Side-chain changes in a minibinder against a bacterial glutaredoxin domain protein

The target was a glutaredoxin domain-containing protein from the Terrabacteria group. Its binding site combined a leucine-bearing loop near the N-terminus, one face of a helix, and neighboring strands and turns.

Target sequence: MTQDRGASLGLSEGIIIYGTDWCPDCIRARRFLDRNKVAYTWIDTDKDRLAEAFVRHSNNGKRIVPTILFPDGTILAEPSDQALAEKLELPE

The starting design, an 84-residue minibinder: SLKEERAFVREIRRNILRIKRIAKKSENLNQVKIYLMKIEYLLKVAQEAYKKAYPENKDDFKENIKMAKKLIKKIKKKIARLAA

This is the structural model for those sequences.
């Protein structure tokens, strides 16, 4: 449903990934989560001014993608697969 | 453009109102803290946009700022209750 565009700011529950389709680190992070059957919401910062600005706000003004928001409020910027595994308590 | 800015100020307001609705209903402390972070961000966005706004939109940004500040106070009170 296209009416989910309020999710552009990332208000859905669960894991939220902000990034771009072309970014290799974004692709790697999404593949890691997909392999481990971990659900997430994808927000394309190229398509959303508020989401892009939120990424910069979260990273001291720097546009760092992927930026991943977890349900406990933790934000990871450009995490490795190992960092994701540790955060999610998954075997690597 | 003026039209694009008008759409932006309305987008900010829609997001403030959505946060108000979902924060009111949530009893999950971590989720409400995320909503606080998001509304504090929207306040900053509205304040920065207000400085550069077309005259036609300044009042709407100012109203967004007032709404966000009021909501922040409400959410902080809710967090205090949930953390107790």
């Amino acid at each position: 449903m296209t009416q989910d565009r309020g999710a552009s700011l990332g208000l859905s529950e669960g894991i939220i990934i902000y990034g771009t389709d072309w970014c290799p680190d974004c692709i790697r992070a999404r593949r890691f989560l997909d392999r481990n059957k971990v659900a997430y919401t994808w927000i394309d910062t190229d398509k959303d001014r508020l989401a892009e600005a939120f990424v910069r706000h979260s990273n001291n003004g720097k546009r760092i993608v992927p930026t991943i928001l977890f349900p406990d409020g933790t934000i990871l910027a450009e995490p490795s697969d190992q960092a994701l595994a540790e955060k999610l308590e998954l075997p690597e | 453009s003026l039209k694009e800015e008008r759409a932006f100020v309305r987008e900010i307001r829609r997001n403030i109102l959505r946060i108000k609705r979902i924060a009111k209903k949530s009893e999950n402390l971590n989720q409400v803290k995320i909503y606080l972070m998001k509304i504090e961000y929207l306040l900053k966005v509205a304040q920065e946009a207000y400085k550069k706004a077309y005259p036609e939109n300044k009042d709407d940004f100012k109203e967004n700022i007032k709404m966000a500040k009021k909501l922040i106070k409400k959410i902080k009170k809710k967090i205090a209750r949930l953390a107790a």

All structures and outcomes here were computed rather than measured, with effects on binding inferred from modelled complexes.

On the target, loop residues Leu9 and Leu11 formed a hydrophobic surface with helix residues Leu50, Ala53 and Phe54 and strand residue Leu69. Glu13, Asp48, Arg49, His57 and Asp72 supplied polar and charged groups. The binder met this site with two helices. Each mutant was compared with the parent, meaning the best design up to that point.

Ile34Leu + Val45Pro, both in the binder's second helix, gave a large predicted loss. Ile34 had rested against target Pro71 and Gly73, while Val45 had only grazed target Leu50. The mutant could not be placed reliably on the target. Proline lacks the backbone NH that a helix needs for hydrogen bonding, making it the likelier culprit, although the mutations were not tested separately.

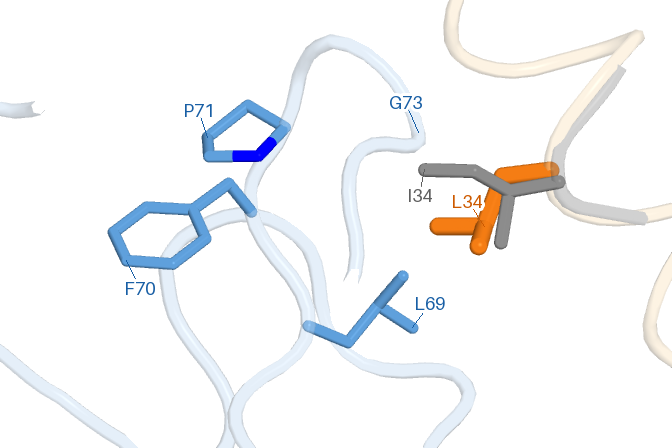
Ile34Leu laid onto the parent's pose near target Leu69, Pro71 and Gly73, with the old side chain in gray, the new one in orange and target residues in blue. Throughout, dashed lines are the polar contacts of just the one model drawn; the text follows the consensus of the predictions, so the two can differ.

Phe8Met + Ile19Met + Lys38Met ranked far worse, again without a dependable binding pose. In the binder's first helix, Phe8 had contacted target Arg49 and Leu50, and Ile19 had met target Leu11. From the second helix, Lys38 had lain against target Leu9, Leu11 and Phe54 while hydrogen bonding to target Tyr18 and the backbone of Leu9 and Gly10. Methionine can mimic lysine's hydrocarbon stem but cannot donate those bonds, which may explain part of the loss.

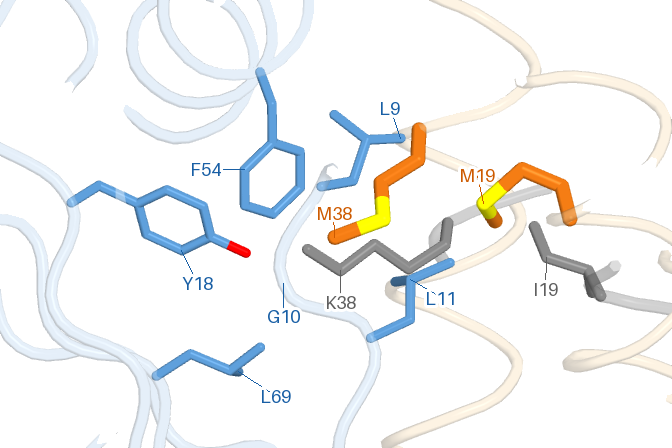
Lys38Met and Ile19Met with target Leu9, Gly10, Leu11, Tyr18 and Phe54.

Ile22Leu + Ala49Asp brought a predicted gain and became the new parent. In the first helix, Leu22 touched target Leu11 as isoleucine had. In the second, Ala49 had lacked a steady partner, whereas Asp49 formed a salt bridge with target Arg49. Binder Glu11 also picked up a hydrogen bond to target Ser8. The new charge pair was a plausible source of the gain, but a better fit of the leucine could have contributed too.

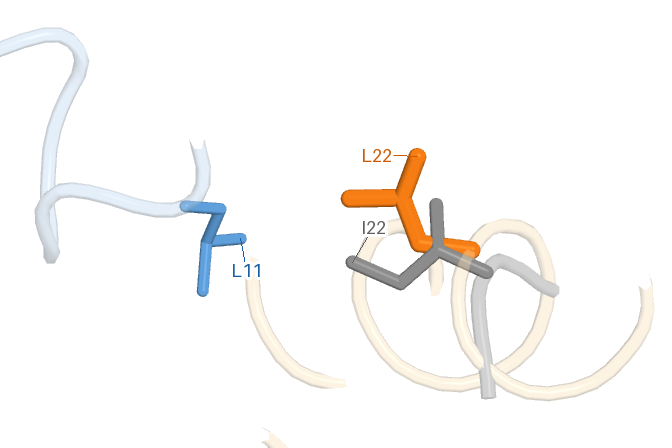
Ile22Leu beside target Leu11.

Gln31Met + Lys38Phe, in the second helix, ranked worse. Gln31 had leaned on target Glu13, while Met31 met target Pro71, Asp72 and Gly73 in a shifted pose. Phe38 retained the hydrophobic contacts of lysine but lost its hydrogen bonds to target Tyr18 and the Leu9 backbone, and binder Phe8 slipped off target Leu50. Those bonds may have helped hold the binder in register, something packing alone does less precisely.

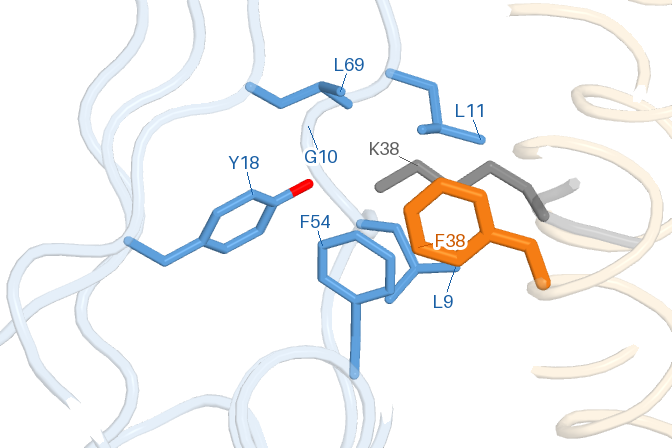
Lys38Phe among target Leu9, Leu11, Tyr18 and Phe54.

Leu42Val on its own produced a predicted loss. From the second helix, Leu42 had reached both Leu9 and Leu50 of the target, but the shorter valine only brushed Leu9. New contacts from binder Asn15 to target Leu50 and from binder Tyr35 to target Leu11 apparently did not compensate in this parent.

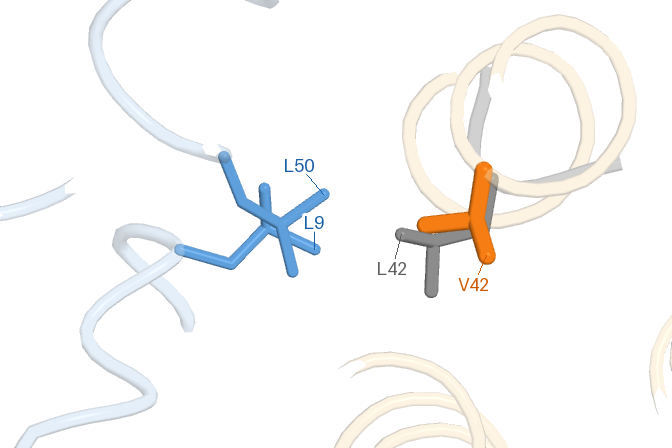
Leu42Val with target Leu9 and Leu50.

With Ile19Leu, the design ranked worse. Ile19 had sat against target Leu11, and the mutant had no trustworthy pose to compare. Leucine and isoleucine are equal in size and similarly hydrophobic, so the result suggested that the position of the side-chain branch mattered at this spot on the first helix.

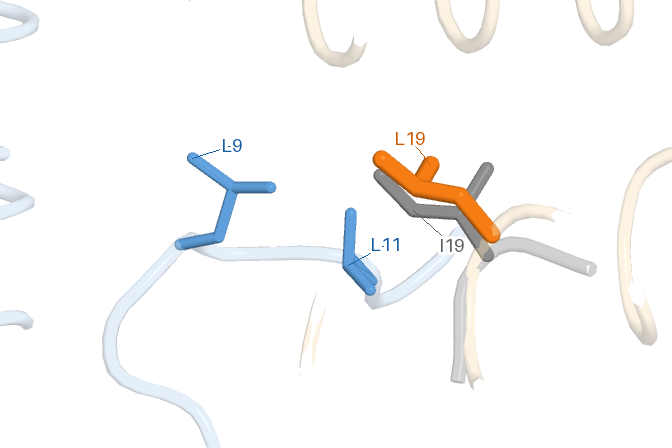
Ile19Leu near target Leu9 and Leu11.

Lys44Gln left the ranking essentially unchanged and was not kept. Lys44, in the second helix, had made only glancing contact with target His57, and glutamine formed a hydrogen bond to it. Polar groups give up bonds to water when they pair with each other, which could explain why the extra bond brought no clear benefit.

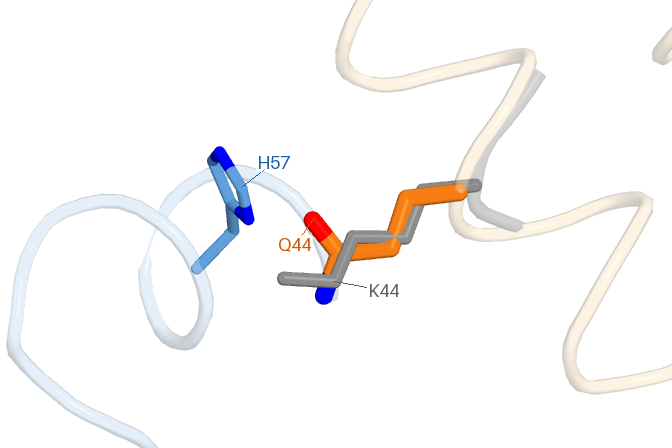
Lys44Gln next to target His57.

A large predicted loss followed Ile12Phe + Ile19Val, both in the first helix. Ile12 had just reached target Leu50, Ile19 had contacted target Leu11, and the mutant found no convincing placement. Valine may have been too short for Leu11, or the phenylalanine ring may have crowded its surroundings, but the pair could not distinguish these explanations.

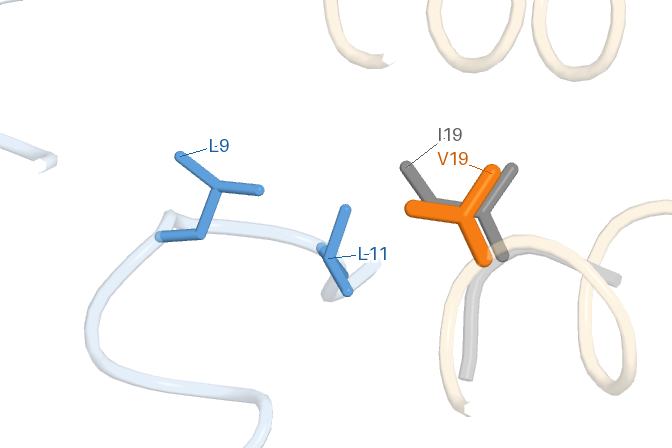
Ile19Val with target Leu9 and Leu11.

Phe8Trp + Gln31Ala + Asp49Trp ranked far worse, leaving the binder's position uncertain. The mutations enlarged the ring that had lain on target Arg49 and Leu50, trimmed the side chain beside target Glu13, and removed the salt bridge to target Arg49. Two tryptophans near that arginine may have been too bulky, though any of the changes could have done harm.

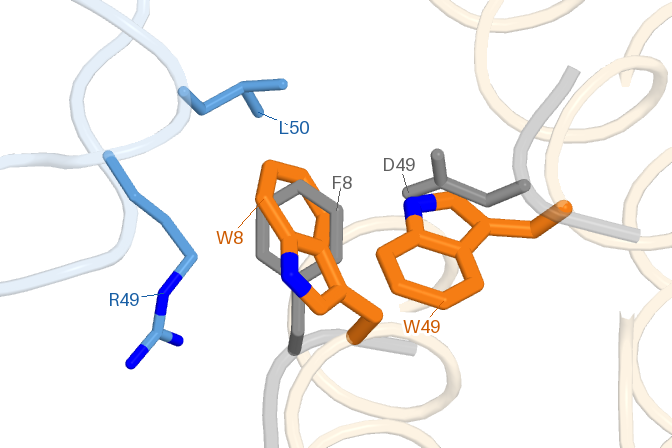
Phe8Trp and Asp49Trp near target Arg49 and Leu50.

Ile19Met + Val45Trp also gave a large predicted loss, with no reliable complex. A flexible, unbranched side chain replaced the isoleucine against target Leu11, and the largest amino acid replaced a valine that had lightly touched target Leu50. A light contact does not necessarily mean spare room, and tryptophan may have held the two surfaces apart.

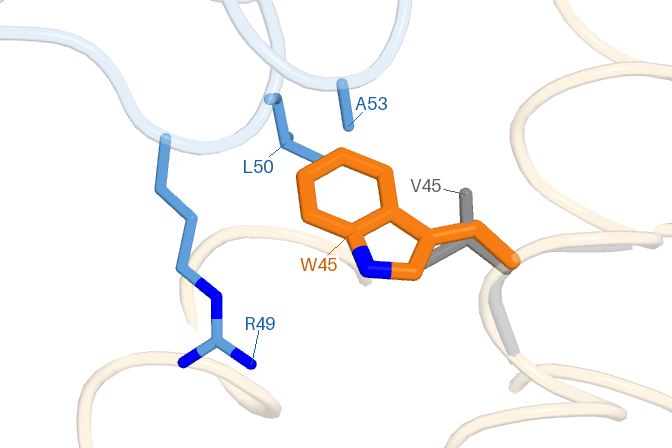
Val45Trp laid onto the parent's pose beside target Arg49, Leu50 and Ala53.

The single mutation Gln31Arg ranked far worse. Gln31 had contacted target Glu13, so a positive charge there might have been expected to make a salt bridge. Instead, no credible pose emerged. The contacts did not explain a loss of this size.

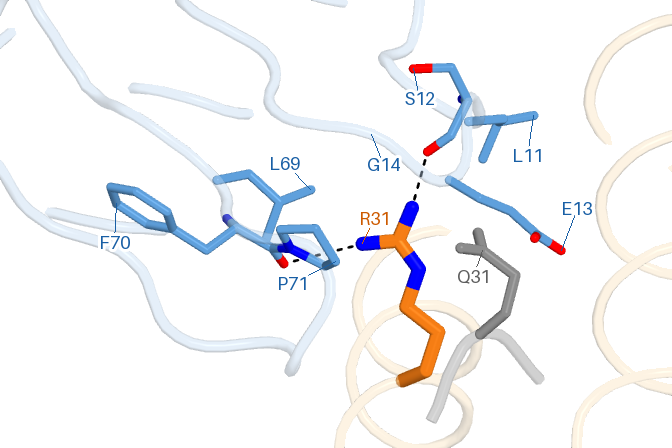
Gln31Arg with target Leu11, Glu13, Leu69 and Pro71.

Arg18Lys + Tyr41Val + Leu42Val delivered a large predicted gain, and all three mutations passed into the new parent. In the first helix, Lys18 kept arginine's contact with target Leu11. In the second, Val41 still met target Ala53, Phe54 and His57, but gave up tyrosine's contact with Leu9 and its hydrogen bonds to the backbone of Leu50 and Phe54. Val42 again only skimmed target Leu9.

The surrounding contacts rearranged as well. Binder Ile34 traded target Pro71 for Leu69, binder Met37 traded target Leu69 for His57, binder Val45 settled onto target Leu50, and binder Gln31 loosened from target Glu13. One reading was that removing the bulky tyrosine let the second helix sit more snugly against the target helix. No single mutation could be credited, however. Since Leu42Val had ranked worse alone, its cost was either outweighed or altered by its companions.

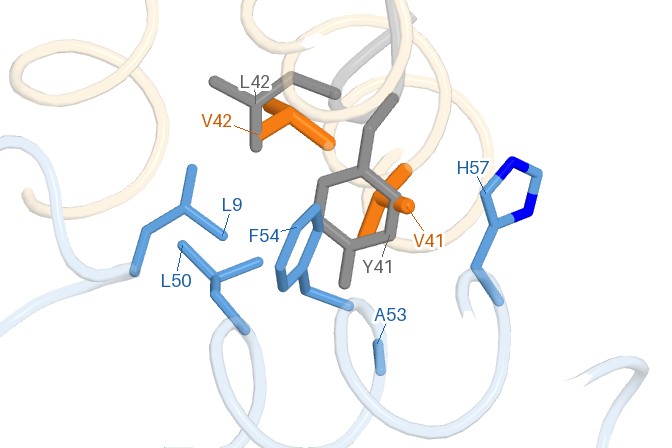
Tyr41Val and Leu42Val with target Leu9, Leu50, Ala53, Phe54 and His57.

Asn30Asp ranked better and was carried forward. Near the start of the second helix, Asn30 had faintly touched target Asp72 and Gly73. Asp30 made firmer contact with Asp72, while binder Met37 lost its contacts with target Phe54 and His57. Bringing two acidic residues together did not explain the gain. Aspartate often stabilizes the N-terminal end of a helix, so the benefit may have arisen within the binder.

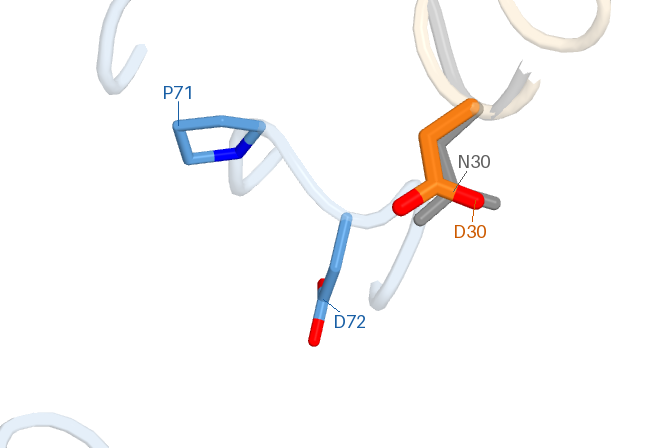
Asn30Asp near target Pro71 and Asp72, with the old binder laid onto the new pose.

Arg14Lys + Lys38Met resulted in a predicted loss. Position 14, in the first helix, had no consistent target contact with either residue. Met38 still touched target Leu11 and Phe54 but lost Leu9 and the hydrogen bonds to the target's loop backbone and Tyr18. The binder moved, gaining a salt bridge from its Lys25 to target Glu13 while its Phe8 left target Leu50 and its Asp30 left target Asp72. As with phenylalanine at position 38, the shift suggested an anchoring role for lysine's amino group.

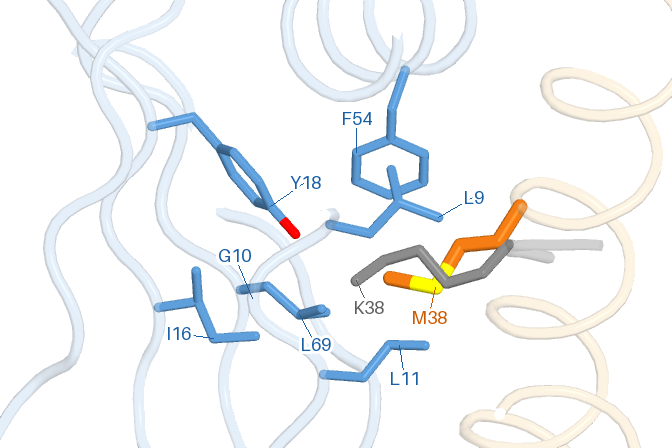
Lys38Met among target Leu9, Gly10, Leu11, Tyr18 and Phe54.

Gln31Asn + Val41Lys + Val45Trp, all in the second helix, ranked far worse and could not be positioned with confidence. In the parent, Gln31 barely reached target Glu13, Val41 lay against target Ala53, Phe54 and His57, and Val45 against target Leu50. A long charged side chain and a large ring probably suited this compact, mostly hydrophobic patch poorly, though the change at position 31 could not be ruled out.

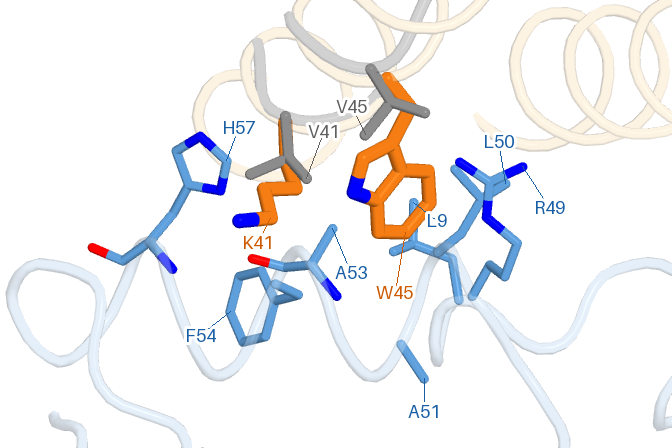
Val41Lys and Val45Trp laid onto the parent's pose near target Leu50, Ala53, Phe54 and His57.

For Phe8Tyr + Gln31Ala, the predicted loss was large. Phe8 had covered target Arg49 and Leu50, but in an altered pose Tyr8 contacted target Ala7 instead. Position 31 exchanged a marginal contact with target Glu13 for equally faint ones with Pro71, Asp72 and Gly73. Binder Asp30 and Tyr35 lost their respective contacts with target Asp72 and Leu11. The added hydroxyl may have been unwelcome near target Leu50, or the glutamine may have mattered more than its contacts implied.

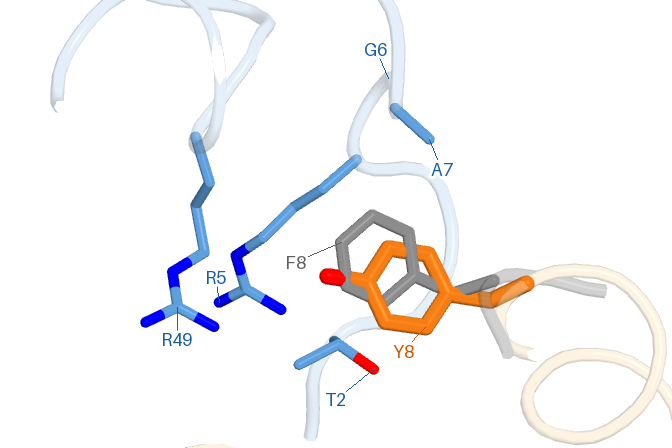
Phe8Tyr with target Arg5, Gly6, Ala7 and Arg49, with the old binder laid onto the new pose.

Asp49Gln ranked about level with the parent, which stayed in place. The salt bridge from the second helix to target Arg49 became a hydrogen bond to the same residue. A neutral polar partner thus seemed to serve that arginine about as well as a negative charge.

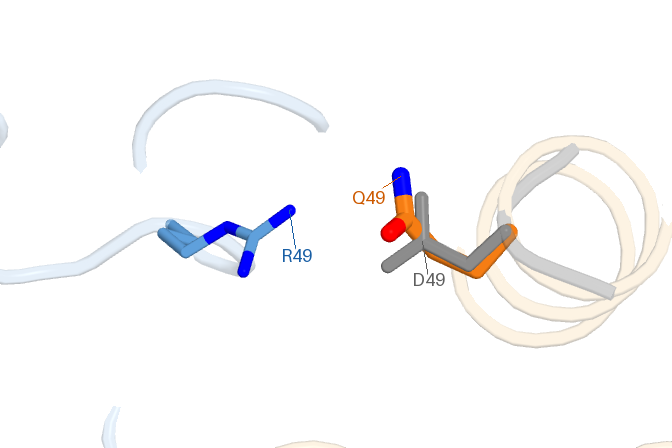
Asp49Gln beside target Arg49.

The best design overall was the one produced by Asn30Asp. Relative to the start it carried Arg18Lys + Ile22Leu + Asn30Asp + Tyr41Val + Leu42Val + Ala49Asp, and it ranked far better, with a confidently predicted interface.

Final sequence: SLKEERAFVREIRRNILKIKRLAKKSENLDQVKIYLMKIEVVLKVAQEDYKKAYPENKDDFKENIKMAKKLIKKIKKKIARLAA

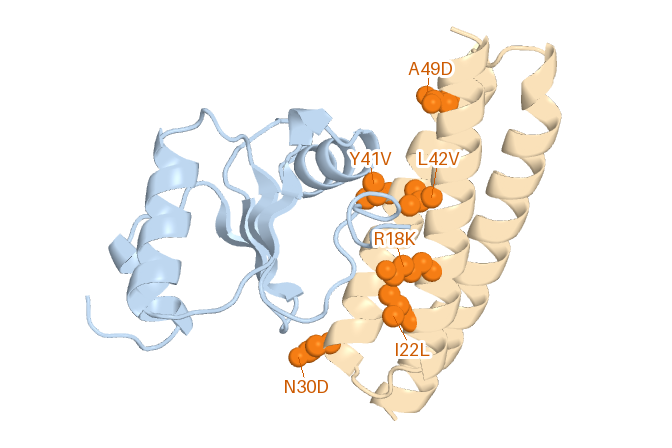
The whole final complex, with the target in pale blue, the binder in pale orange and the side chains that differ from the start as orange spheres.

The predictions favored a binder that covered the target's hydrophobic surface with closely fitting side chains around a polar anchor. That anchor appeared to be binder Lys38, whose stem lay against target Leu9, Leu11 and Phe54 while it hydrogen bonded to the target's loop backbone and Tyr18. Binder Lys18, Ile19, Leu22 and Tyr35 gathered around target Leu11, with isoleucine preferred over leucine at position 19. Binder Phe8 covered target Arg49 and Leu50, and binder Ile34 met target Leu69, Pro71 and Gly73. Along the second helix, the best combination had small hydrophobic valines at 41, 42 and 45, although leucine ranked better at 42 while Tyr41 was present. At the edges, the models favored aspartate at binder position 30 and accepted either aspartate or glutamine at 49 opposite target Arg49.

The predictions argued directly against arginine at binder position 31, and no mutant that replaced Gln31 ranked well. On the weaker evidence of combined mutations, they also disfavored nonpolar replacements for Lys38, substitutes for Phe8, lysine at 41, and proline or tryptophan at 45. Against this target, a snug fit with the lysine anchor intact appeared to count for more than added bulk or extra hydrogen bonds at the rim.